# Questions and Answers at the Surface of Pyocin Immunity Protein

The target is pyocin immunity protein from *Pseudomonas* sp. BBP2017.

Target sequence: MNNSDLDIFIRSLGSDYEQMVKGGLIKPSAFIEVCPEPLTLYLEPEAGVSFGFWAETKIFEFIHFTMKPVTQYGVMYAGSLPEPYQSSVVQSKVREEFGEPFRSKAPFTMPEPFGPVGGLDAYDLTALGYKNTQVVFKYDTDFNVIAVVFSLIERSRA

Starting binder sequence: MIEELIEKVEKKGYASMSEINRVLSNLPKEIRSSEEVREAYLYLVKIFNKKMSKEELKEEIKNFLKFLIEVEKEYK

Predicted structure:
Amino acid sequence: MNNSDLDIFIRSLGSDYEQMVKGGLIKPSAFIEVCPEPLTLYLEPEAGVSFGFWAETKIFEFIHFTMKPVTQYGVMYAGSLPEPYQSSVVQSKVREEFGEPFRSKAPFTMPEPFGPVGGLDAYDLTALGYKNTQVVFKYDTDFNVIAVVFSLIERSRA
Amino acid sequence: MIEELIEKVEKKGYASMSEINRVLSNLPKEIRSSEEVREAYLYLVKIFNKKMSKEELKEEIKNFLKFLIEVEKEYK
Repeated sequence: MNNSDLDIFIRSLGSDYEQMVKGGLIKPSAFIEVCPEPLTLYLEPEAGVSFGFWAETKIFEFIHFTMKPVTQYGVMYAGSLPEPYQSSVVQSKVREEFGEPFRSKAPFTMPEPFGPVGGLDAYDLTALGYKNTQVVFKYDTDFNVIAVVFSLIERSRA
Repeated sequence: MIEELIEKVEKKGYASMSEINRVLSNLPKEIRSSEEVREAYLYLVKIFNKKMSKEELKEEIKNFLKFLIEVEKEYK
């Protein structure tokens, strides 16, 4: 995914799946699901990238980049991200670049096979012109960035 | 409800994605939409699509359900 495409998709967060298909942003494709009534609909436009839609509304909720796979089925994103995301490869660099996160989570344990992780830092992107959008950096226990996620900030901001 | 499904998995060796989704639907939105639950859920969806054996899935299902109990405790 190139930088121009990434900007378009980040600005598309909150859009309806059907409108994104009609607008040519994504091709019609089968979601990754194995049963009726899933909570989240997933599709993978390329290796290491996941698009998530809230199943009830089909609203585009997040873009997940796998920077370092942590499961046997994880696939590393082989492309690049625009700066400053590309260079933000450890928590210290993330915090140097973005400052104090508006939300963070301390190290905790995910279910196997993920295991112990280093938590996360979240940053509000509205100052950069992205409405209702955050970036989340997820860490391993050595505080290397293992995922970069662009997502809607939780709805209940009122 | 999570505990009941864990007991079923212990005894029967399996739970369907429909049963897991039903448990998740009864949790608060803050939990269901959290980054950690979303990532663990996506992994579970992927392994169900890989057609792993029921024995292989048993441990993964148990691990996920136990994780939901821990997340729920944190949210009180």

Everything said here about binding, structures and outcomes alike, comes from a structure prediction model, not from a laboratory measurement.

## Helix 4 beside the target's charged strands

Q: Trial 1 makes one substitution in the binder's helix 4, R38->E. Is predicted binding to the target preserved in the R38->E variant?

A: Preserved and improved, by a large predicted margin, so R38->E becomes the current lead. In the starting design, the binder's R38 lies against the target's F62, and its backbone hydrogen-bonds to the target's Y42. The new E38 forms salt bridges with the target's R155 and R157, though it also sits near the target's E61, a like charge. The likely reason is charge: an acid suits a spot beside two arginines. Nearby, the binder's E35 also gains a salt bridge with the target's R103.

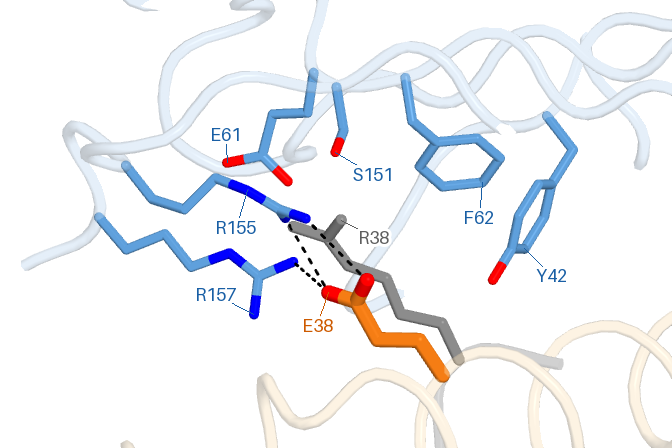
Trial 1, R38->E, with the old side chain in gray, the new one in orange, and target residues including Y42, E61, F62, R155 and R157 in blue. These views use one predicted model apiece and draw its polar contacts as dashes; the text follows the consensus of the predictions, so the two can differ.

Q: Trial 2 changes two helix 4 residues, E35->T and N49->H. Is this variant a stronger predicted binder than the current lead?

A: No, it's predicted to be a weaker binder, and the lead stays. The binder's E35 holds a salt bridge with the target's R103 and a hydrogen bond to Q134. T35 loses both, though it keeps contact with the target's L120 and K138 and gains a side-chain hydrogen bond to K138. H49 touches the target's I32, just as N49 does. The lost charge at position 35 probably matters, but the two substitutions are not separated.

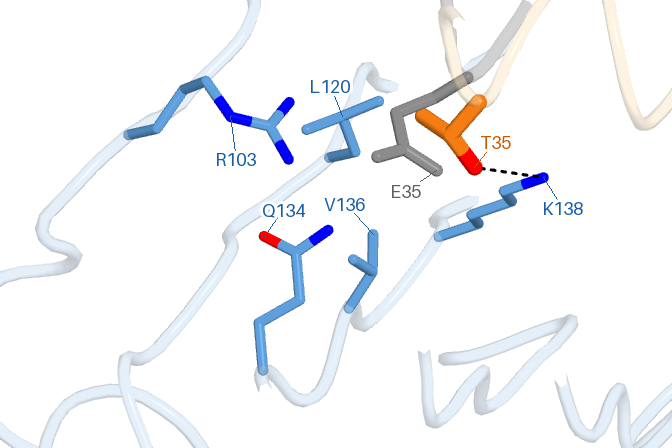
Trial 2, showing E35->T near the target's R103, L120, Q134, V136 and K138.

## Helix 2, the loop and the edges of the interface

Q: Trial 3 pairs N21->I in helix 2 with K50->M in helix 4. In the computational model, does this pair tighten or loosen the complex with the target?

A: Neither; the modelled complex is about as strong as before, and the lead stays. The binder's N21 rests on the target's L39, and I21 covers L39 plus the neighboring P38. At position 50, lysine and methionine both lie against the target's Y73. The extra greasy contact is probably too small to shift the prediction.

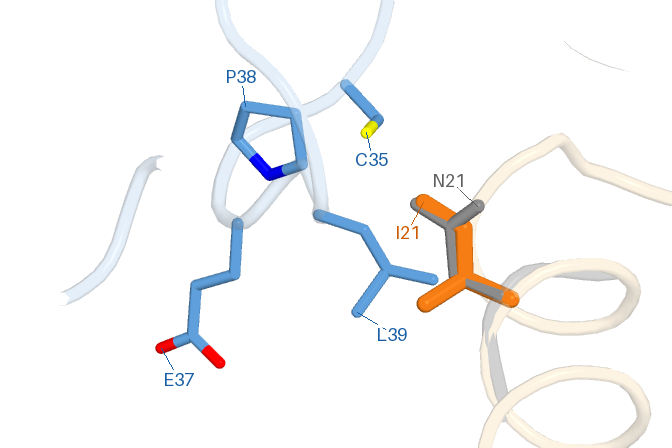
Trial 3, showing N21->I near the target's C35, E37, P38 and L39.

Q: Trial 4 combines S18->V in helix 2 with M52->F in the binder's loop. Is this variant a predicted improvement over the current lead?

A: No, it's predicted to be on par, and the lead is unchanged. The binder's S18 only grazes the target's C35 and P36, while V18 settles more firmly on P36. Both M52 and F52 rest on the target's Y73. One nonpolar side chain replaces another there, which probably explains why so little changes at that position.

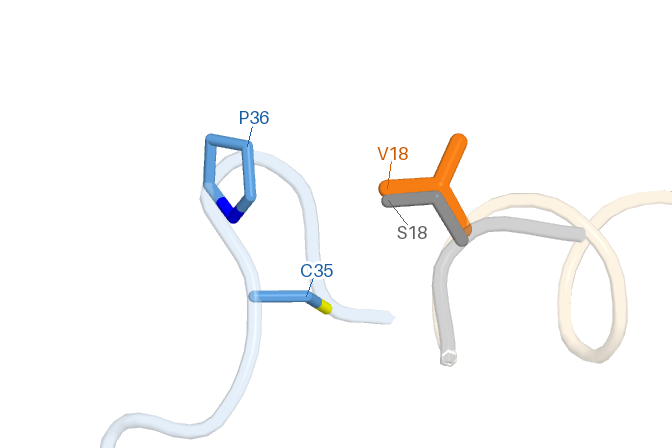
Trial 4, showing S18->V near the target's C35 and P36.

Q: Trial 5 returns to helix 2 with N21->V and adds N49->E in helix 4. Is predicted binding preserved in this variant?

A: Yes, it's essentially preserved, with no gain to carry forward. V21 keeps the contact with the target's L39 that N21 makes. E49 still touches the target's I32, but now lies near the target's E44, a like charge. That closeness might be expected to cost something, yet the prediction shows no clear penalty for the pair.

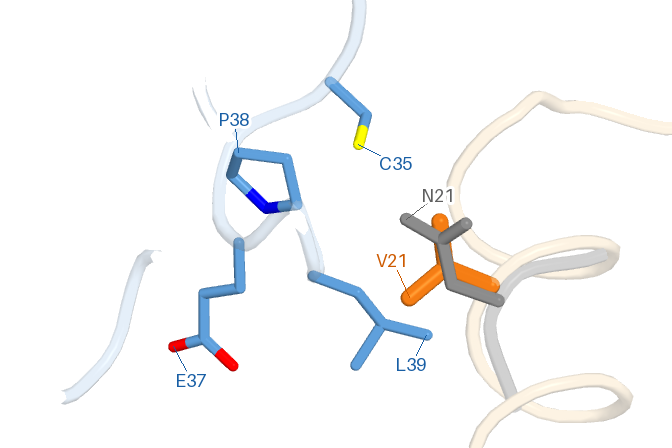
Trial 5, showing N21->V near the target's C35, E37, P38 and L39.

## The middle of helix 4

Q: Trial 6 places E39->Y in helix 4 and N63->E in helix 5. Is this variant a stronger predicted binder?

A: No, it's predicted to be a far weaker one, and the lead stays. The binder's E39 has a hydrogen bond to the target's H64 and a salt bridge with K138. Y39 gives up both, keeping only its contacts with H64, M110 and F114. Meanwhile, N63 loses its hydrogen bond to the backbone of the target's E112, and E63 sits against that same acidic residue. Lost polar pairing is a reasonable explanation, but the shares of the two substitutions are unknown.

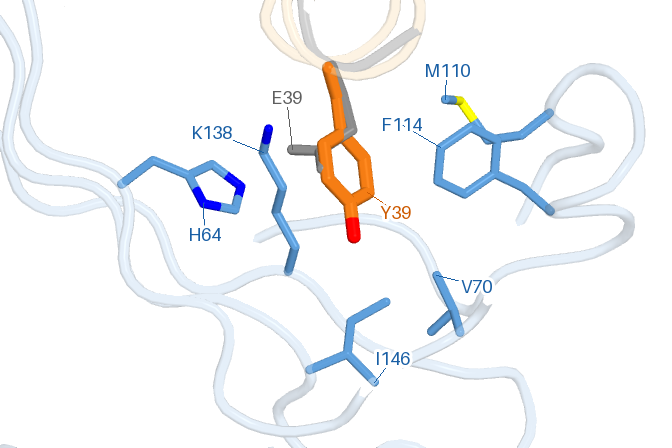
Trial 6, showing E39->Y near the target's H64, M110, F114 and K138.

Q: Trial 7 shortens one acid with E36->D and reverses a charge with K46->E, both in helix 4. In the computational model, does this tighten or loosen the complex?

A: It loosens the modelled complex, so the lead stays. D36 keeps the salt bridge that E36 makes with the target's K105, and it still reaches F108. K46 has a salt bridge with the target's E44, whereas E46 finds no lasting partner. An acid has no charge attraction to offer E44, which may contribute, though the trial cannot assign the loss to either position.

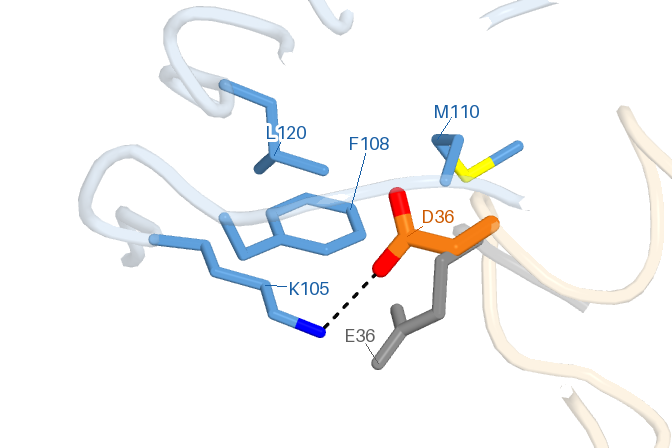
Trial 7, showing E36->D near the target's K105, F108, M110 and L120.

Q: Trial 8 removes a charge with E38->Q and also makes N49->T, both in helix 4. Is this variant a predicted improvement over the current lead?

A: No, it's a predicted step backward, and the lead keeps E38. Q38 loses the salt bridges with the target's R155 and R157 and merely brushes T40. T49 retains the contact with the target's I32. The binder's E35 also shifts its salt bridge from the target's R103 to R155. Losing a full negative charge beside arginines probably hurts, though N49->T comes along with it.

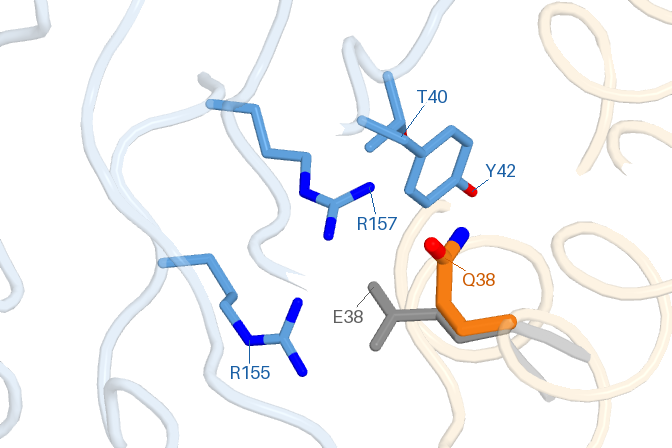
Trial 8, showing E38->Q near the target's T40, Y42, R155 and R157.

Q: Trial 9 trims a hydroxyl with Y43->F and makes N49->V, again in helix 4. Is predicted binding preserved in this variant?

A: No, it's predicted to be reduced, and the lead stays. Yet F43 touches the same target residues as Y43: T71, Y73, P113 and F114. V49 likewise keeps I32. The binder's K50 trades its contact with the side chain of the target's Y73 for a hydrogen bond to that residue's backbone. These contacts do not explain the loss.

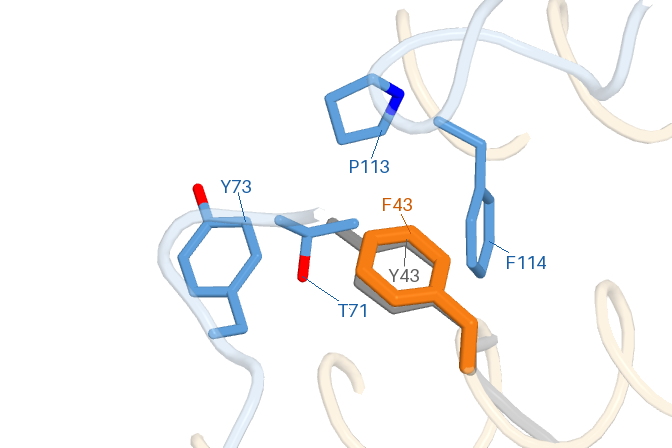
Trial 9, showing Y43->F near the target's T71, Y73, P113 and F114.

Q: Trial 10 combines S25->E in helix 2 with E35->R and Y43->F in helix 4. Is this variant a stronger predicted binder?

A: No, it's predicted to be far weaker, and the lead stays. The model does not settle on a reliable placement for this complex, so its new contacts cannot be read. In the lead, the binder's E35 pairs with the target's R103. An arginine at position 35 would bring positive charge toward positive charge, a plausible source of trouble, but three substitutions change together.

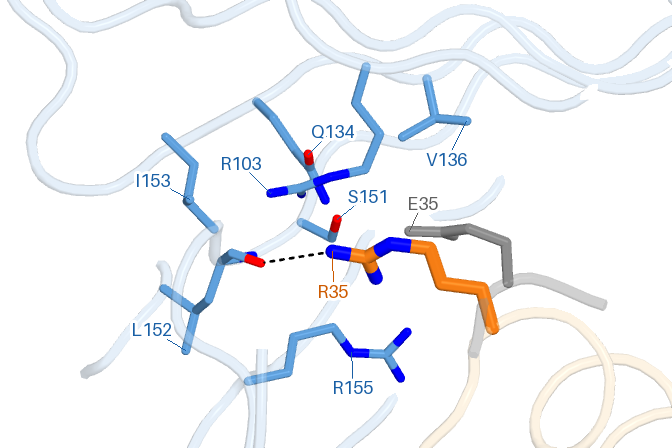
Trial 10, showing E35->R near the target's R103, Q134, V136 and R155.

## Position 36 and the loop at position 52

Q: Trial 11 puts a large aromatic in helix 4 with E36->W and shortens an acid in helix 5 with E60->D. In the computational model, does the pair tighten or loosen the complex?

A: It tightens the modelled complex, and both substitutions join the current lead. E36 has a salt bridge with the target's K105 and lies against K105 and F108. W36 abandons K105 and spreads over F108, M110, V117, G119, L120 and K138. D60 makes the same light contacts with the target's E112 and P113 as E60 did. A broad, mostly nonpolar surface likely suits tryptophan, though the pair is not tested apart.

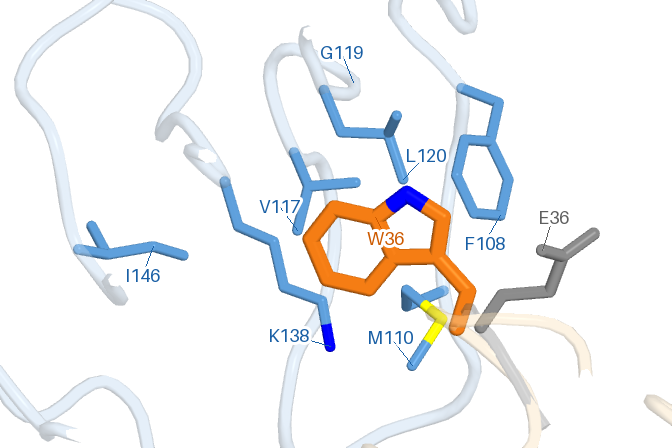
Trial 11, showing E36->W near the target's F108, M110, V117, G119, L120 and K138.

Q: Trial 12 makes a single substitution in the loop, M52->I. Is this variant a predicted improvement over the current lead?

A: No, it's predicted to be on par, so the lead keeps M52. Both side chains rest on the target's Y73. The binder's S33 loses a hydrogen bond to the target's R157, but the overall prediction hardly moves. Swapping one nonpolar side chain for another probably leaves this contact much as it was.

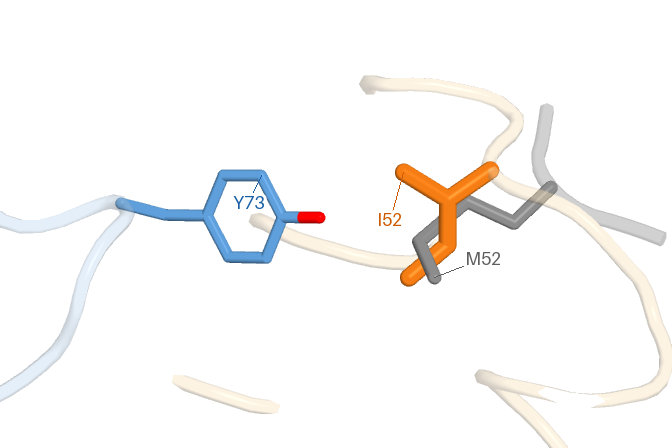
Trial 12, showing M52->I beside the target's Y73.

## Three helices at the target's Y42 and R157

Q: Trial 13 spans three helices: L24->F in helix 2, S33->E in helix 3 and L42->Y in helix 4. Is predicted binding preserved in this variant?

A: Preserved and improved, so all three substitutions enter the current lead. F24 keeps L24's contact with the target's L39. E33 replaces S33's hydrogen bond to the target's R157 with a salt bridge, and also touches R155. The binder's Y42 gives up L42's contact with the target's H64 but hydrogen-bonds to E44 and S50, while still lying against the target's own Y42. Added charge and polar pairing probably help, but no single substitution can claim the gain.

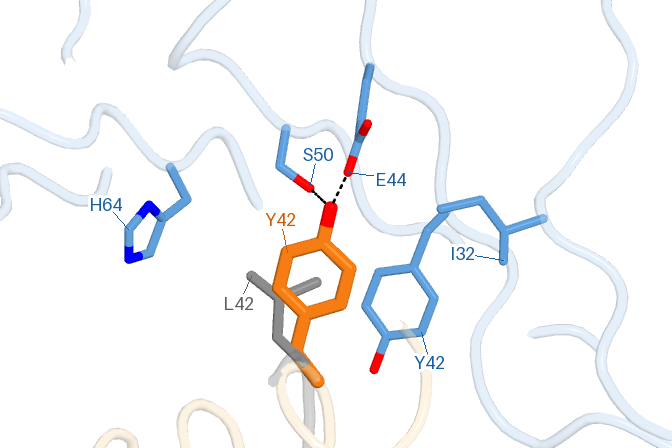
Trial 13, showing L42->Y near the target's I32, Y42, E44, S50 and H64.

Q: Trial 14 makes A40->S and Y43->W in helix 4. Is this variant a stronger predicted binder?

A: No, it's predicted to be weaker, and the lead stays. W43 reaches the same target residues as Y43: T71, Y73, P113 and F114. S40, like A40, has only slight contact with the target. The binder's E35 loses its hydrogen bond to the target's Q134, but the contacts give no clear account of why the pair does worse.

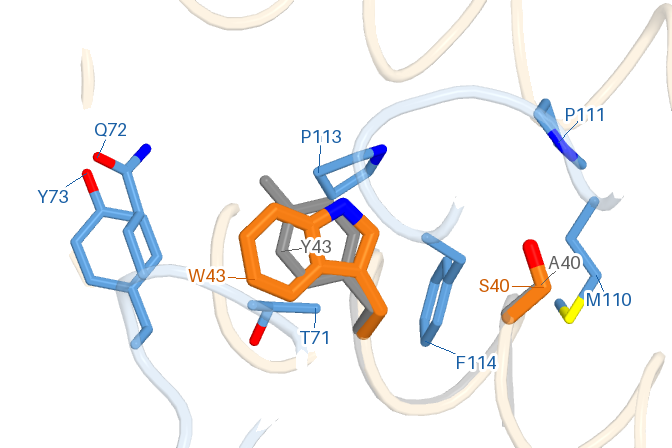
Trial 14, showing Y43->W and A40->S near the target's T71, Y73, M110, P113 and F114.

Q: Trial 15 changes three acids: E33->Y in helix 3, with E35->R and E39->N in helix 4. In the computational model, does this tighten or loosen the complex?

A: It loosens the modelled complex severely, and the lead stays. Again the model offers no dependable placement, so the new side chains' contacts are unknown. In the lead, E33 pairs with the target's R157, E35 with R103, and E39 with K138. Removing three acids that face basic residues is a likely cause, but their individual shares remain hidden.

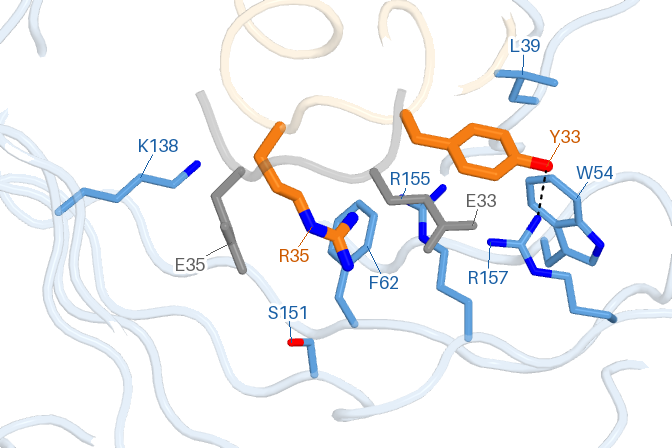
Trial 15, showing E35->R and E33->Y near the target's K138, R155 and R157.

## The far end of helix 4

Q: Trial 16 makes one substitution, K50->Y. Is this variant a predicted improvement over the current lead?

A: No, it's predicted to be on par, and K50 stays in the lead. Lysine and tyrosine both lie against the target's Y73. An aromatic partner for Y73 sounds attractive, but here it brings no clear predicted benefit.

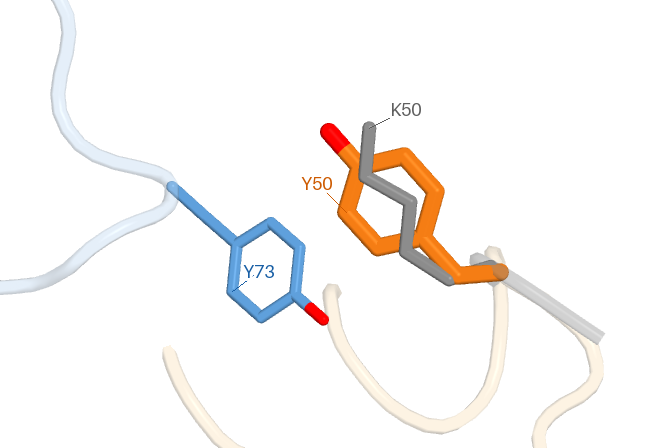
Trial 16, showing K50->Y beside the target's Y73.

Q: Trial 17 changes E38->Y and Y42->F in helix 4. Is predicted binding preserved in this variant?

A: No, it's greatly reduced in the prediction, and the lead stays. Y38 loses the salt bridges with the target's R155 and R157, finding instead a hydrogen bond and contact with T40. F42 still touches the target's Y42 but loses S50 and the hydrogen bonds to E44 and S50. Losing charge and polar pairing together probably accounts for much of the damage, in proportions the trial cannot reveal.

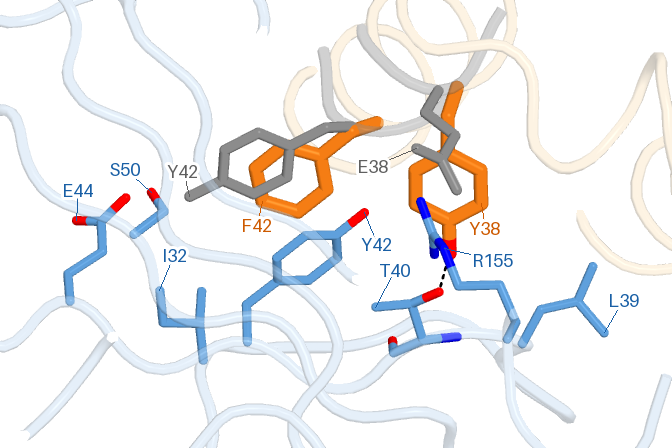
Trial 17, showing Y42->F and E38->Y near the target's T40, Y42, E44, S50 and R155.

Q: Trial 18 makes one substitution in helix 4, V45->M. Is this variant a stronger predicted binder?

A: No, it's predicted to be weaker, so V45 remains. Both side chains touch the target's V34 and Y42. The binder's K46 even gains a salt bridge with the target's E44, while E38 comes near E61, a like charge. The loss belongs to V45->M, but the contacts do not settle its cause.

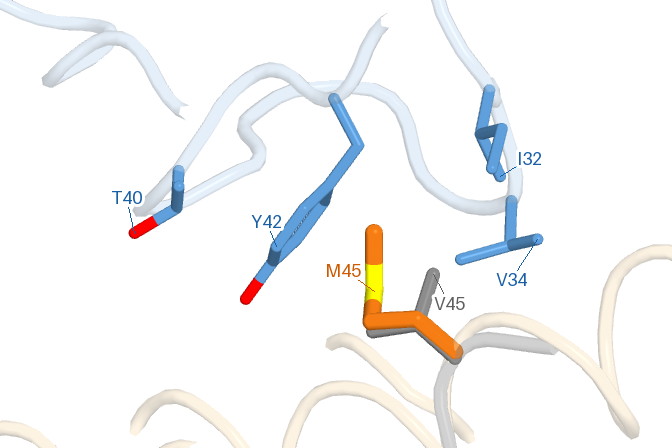
Trial 18, showing V45->M near the target's I32, V34, T40 and Y42.

## The best design

The lead from trial 13 is the best overall, and is predicted to bind far better than the starting design. It carries R38->E, E36->W, E60->D, L24->F, S33->E and L42->Y.

Best design sequence: MIEELIEKVEKKGYASMSEINRVFSNLPKEIRESEWVEEAYYYLVKIFNKKMSKEELKEDIKNFLKFLIEVEKEYK

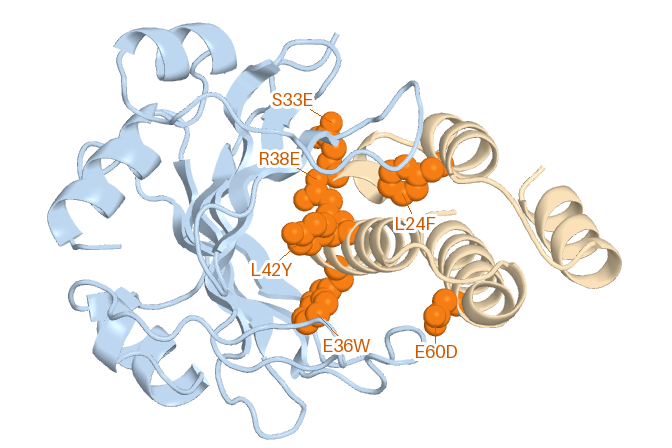
The whole final complex, with the target in pale blue, the binder in pale orange, and the side chains that differ from the start as orange spheres.

## What this target wants from a binder

What do the predictions favor? First, acids facing the target's basic residues. E38 beside R155 and R157 has the clearest support, since R38->E helps on its own, and the variants with glutamine or tyrosine there do worse. E33 near R157, E35 near R103 and E39 near K138 fit the same pattern, though their evidence comes from combined substitutions. Arginine at position 35 appears only in variants that fare far worse, so it is best avoided.

Second, a broad aromatic at position 36, where tryptophan covers the surface from F108 to L120. Third, tyrosine at position 42, able to touch the target's Y42 and hydrogen-bond to E44 and S50. Both preferences rest on combined substitutions.

Keep Y43, because the variants with phenylalanine or tryptophan there all do worse, for reasons the contacts leave open. Keep V45 too, since methionine alone weakens the prediction. Positions 21, 50 and 52 are more forgiving: the nonpolar replacements tried there, and tyrosine at 50, leave predicted binding about level. They offer freedom, but little sign of a gain.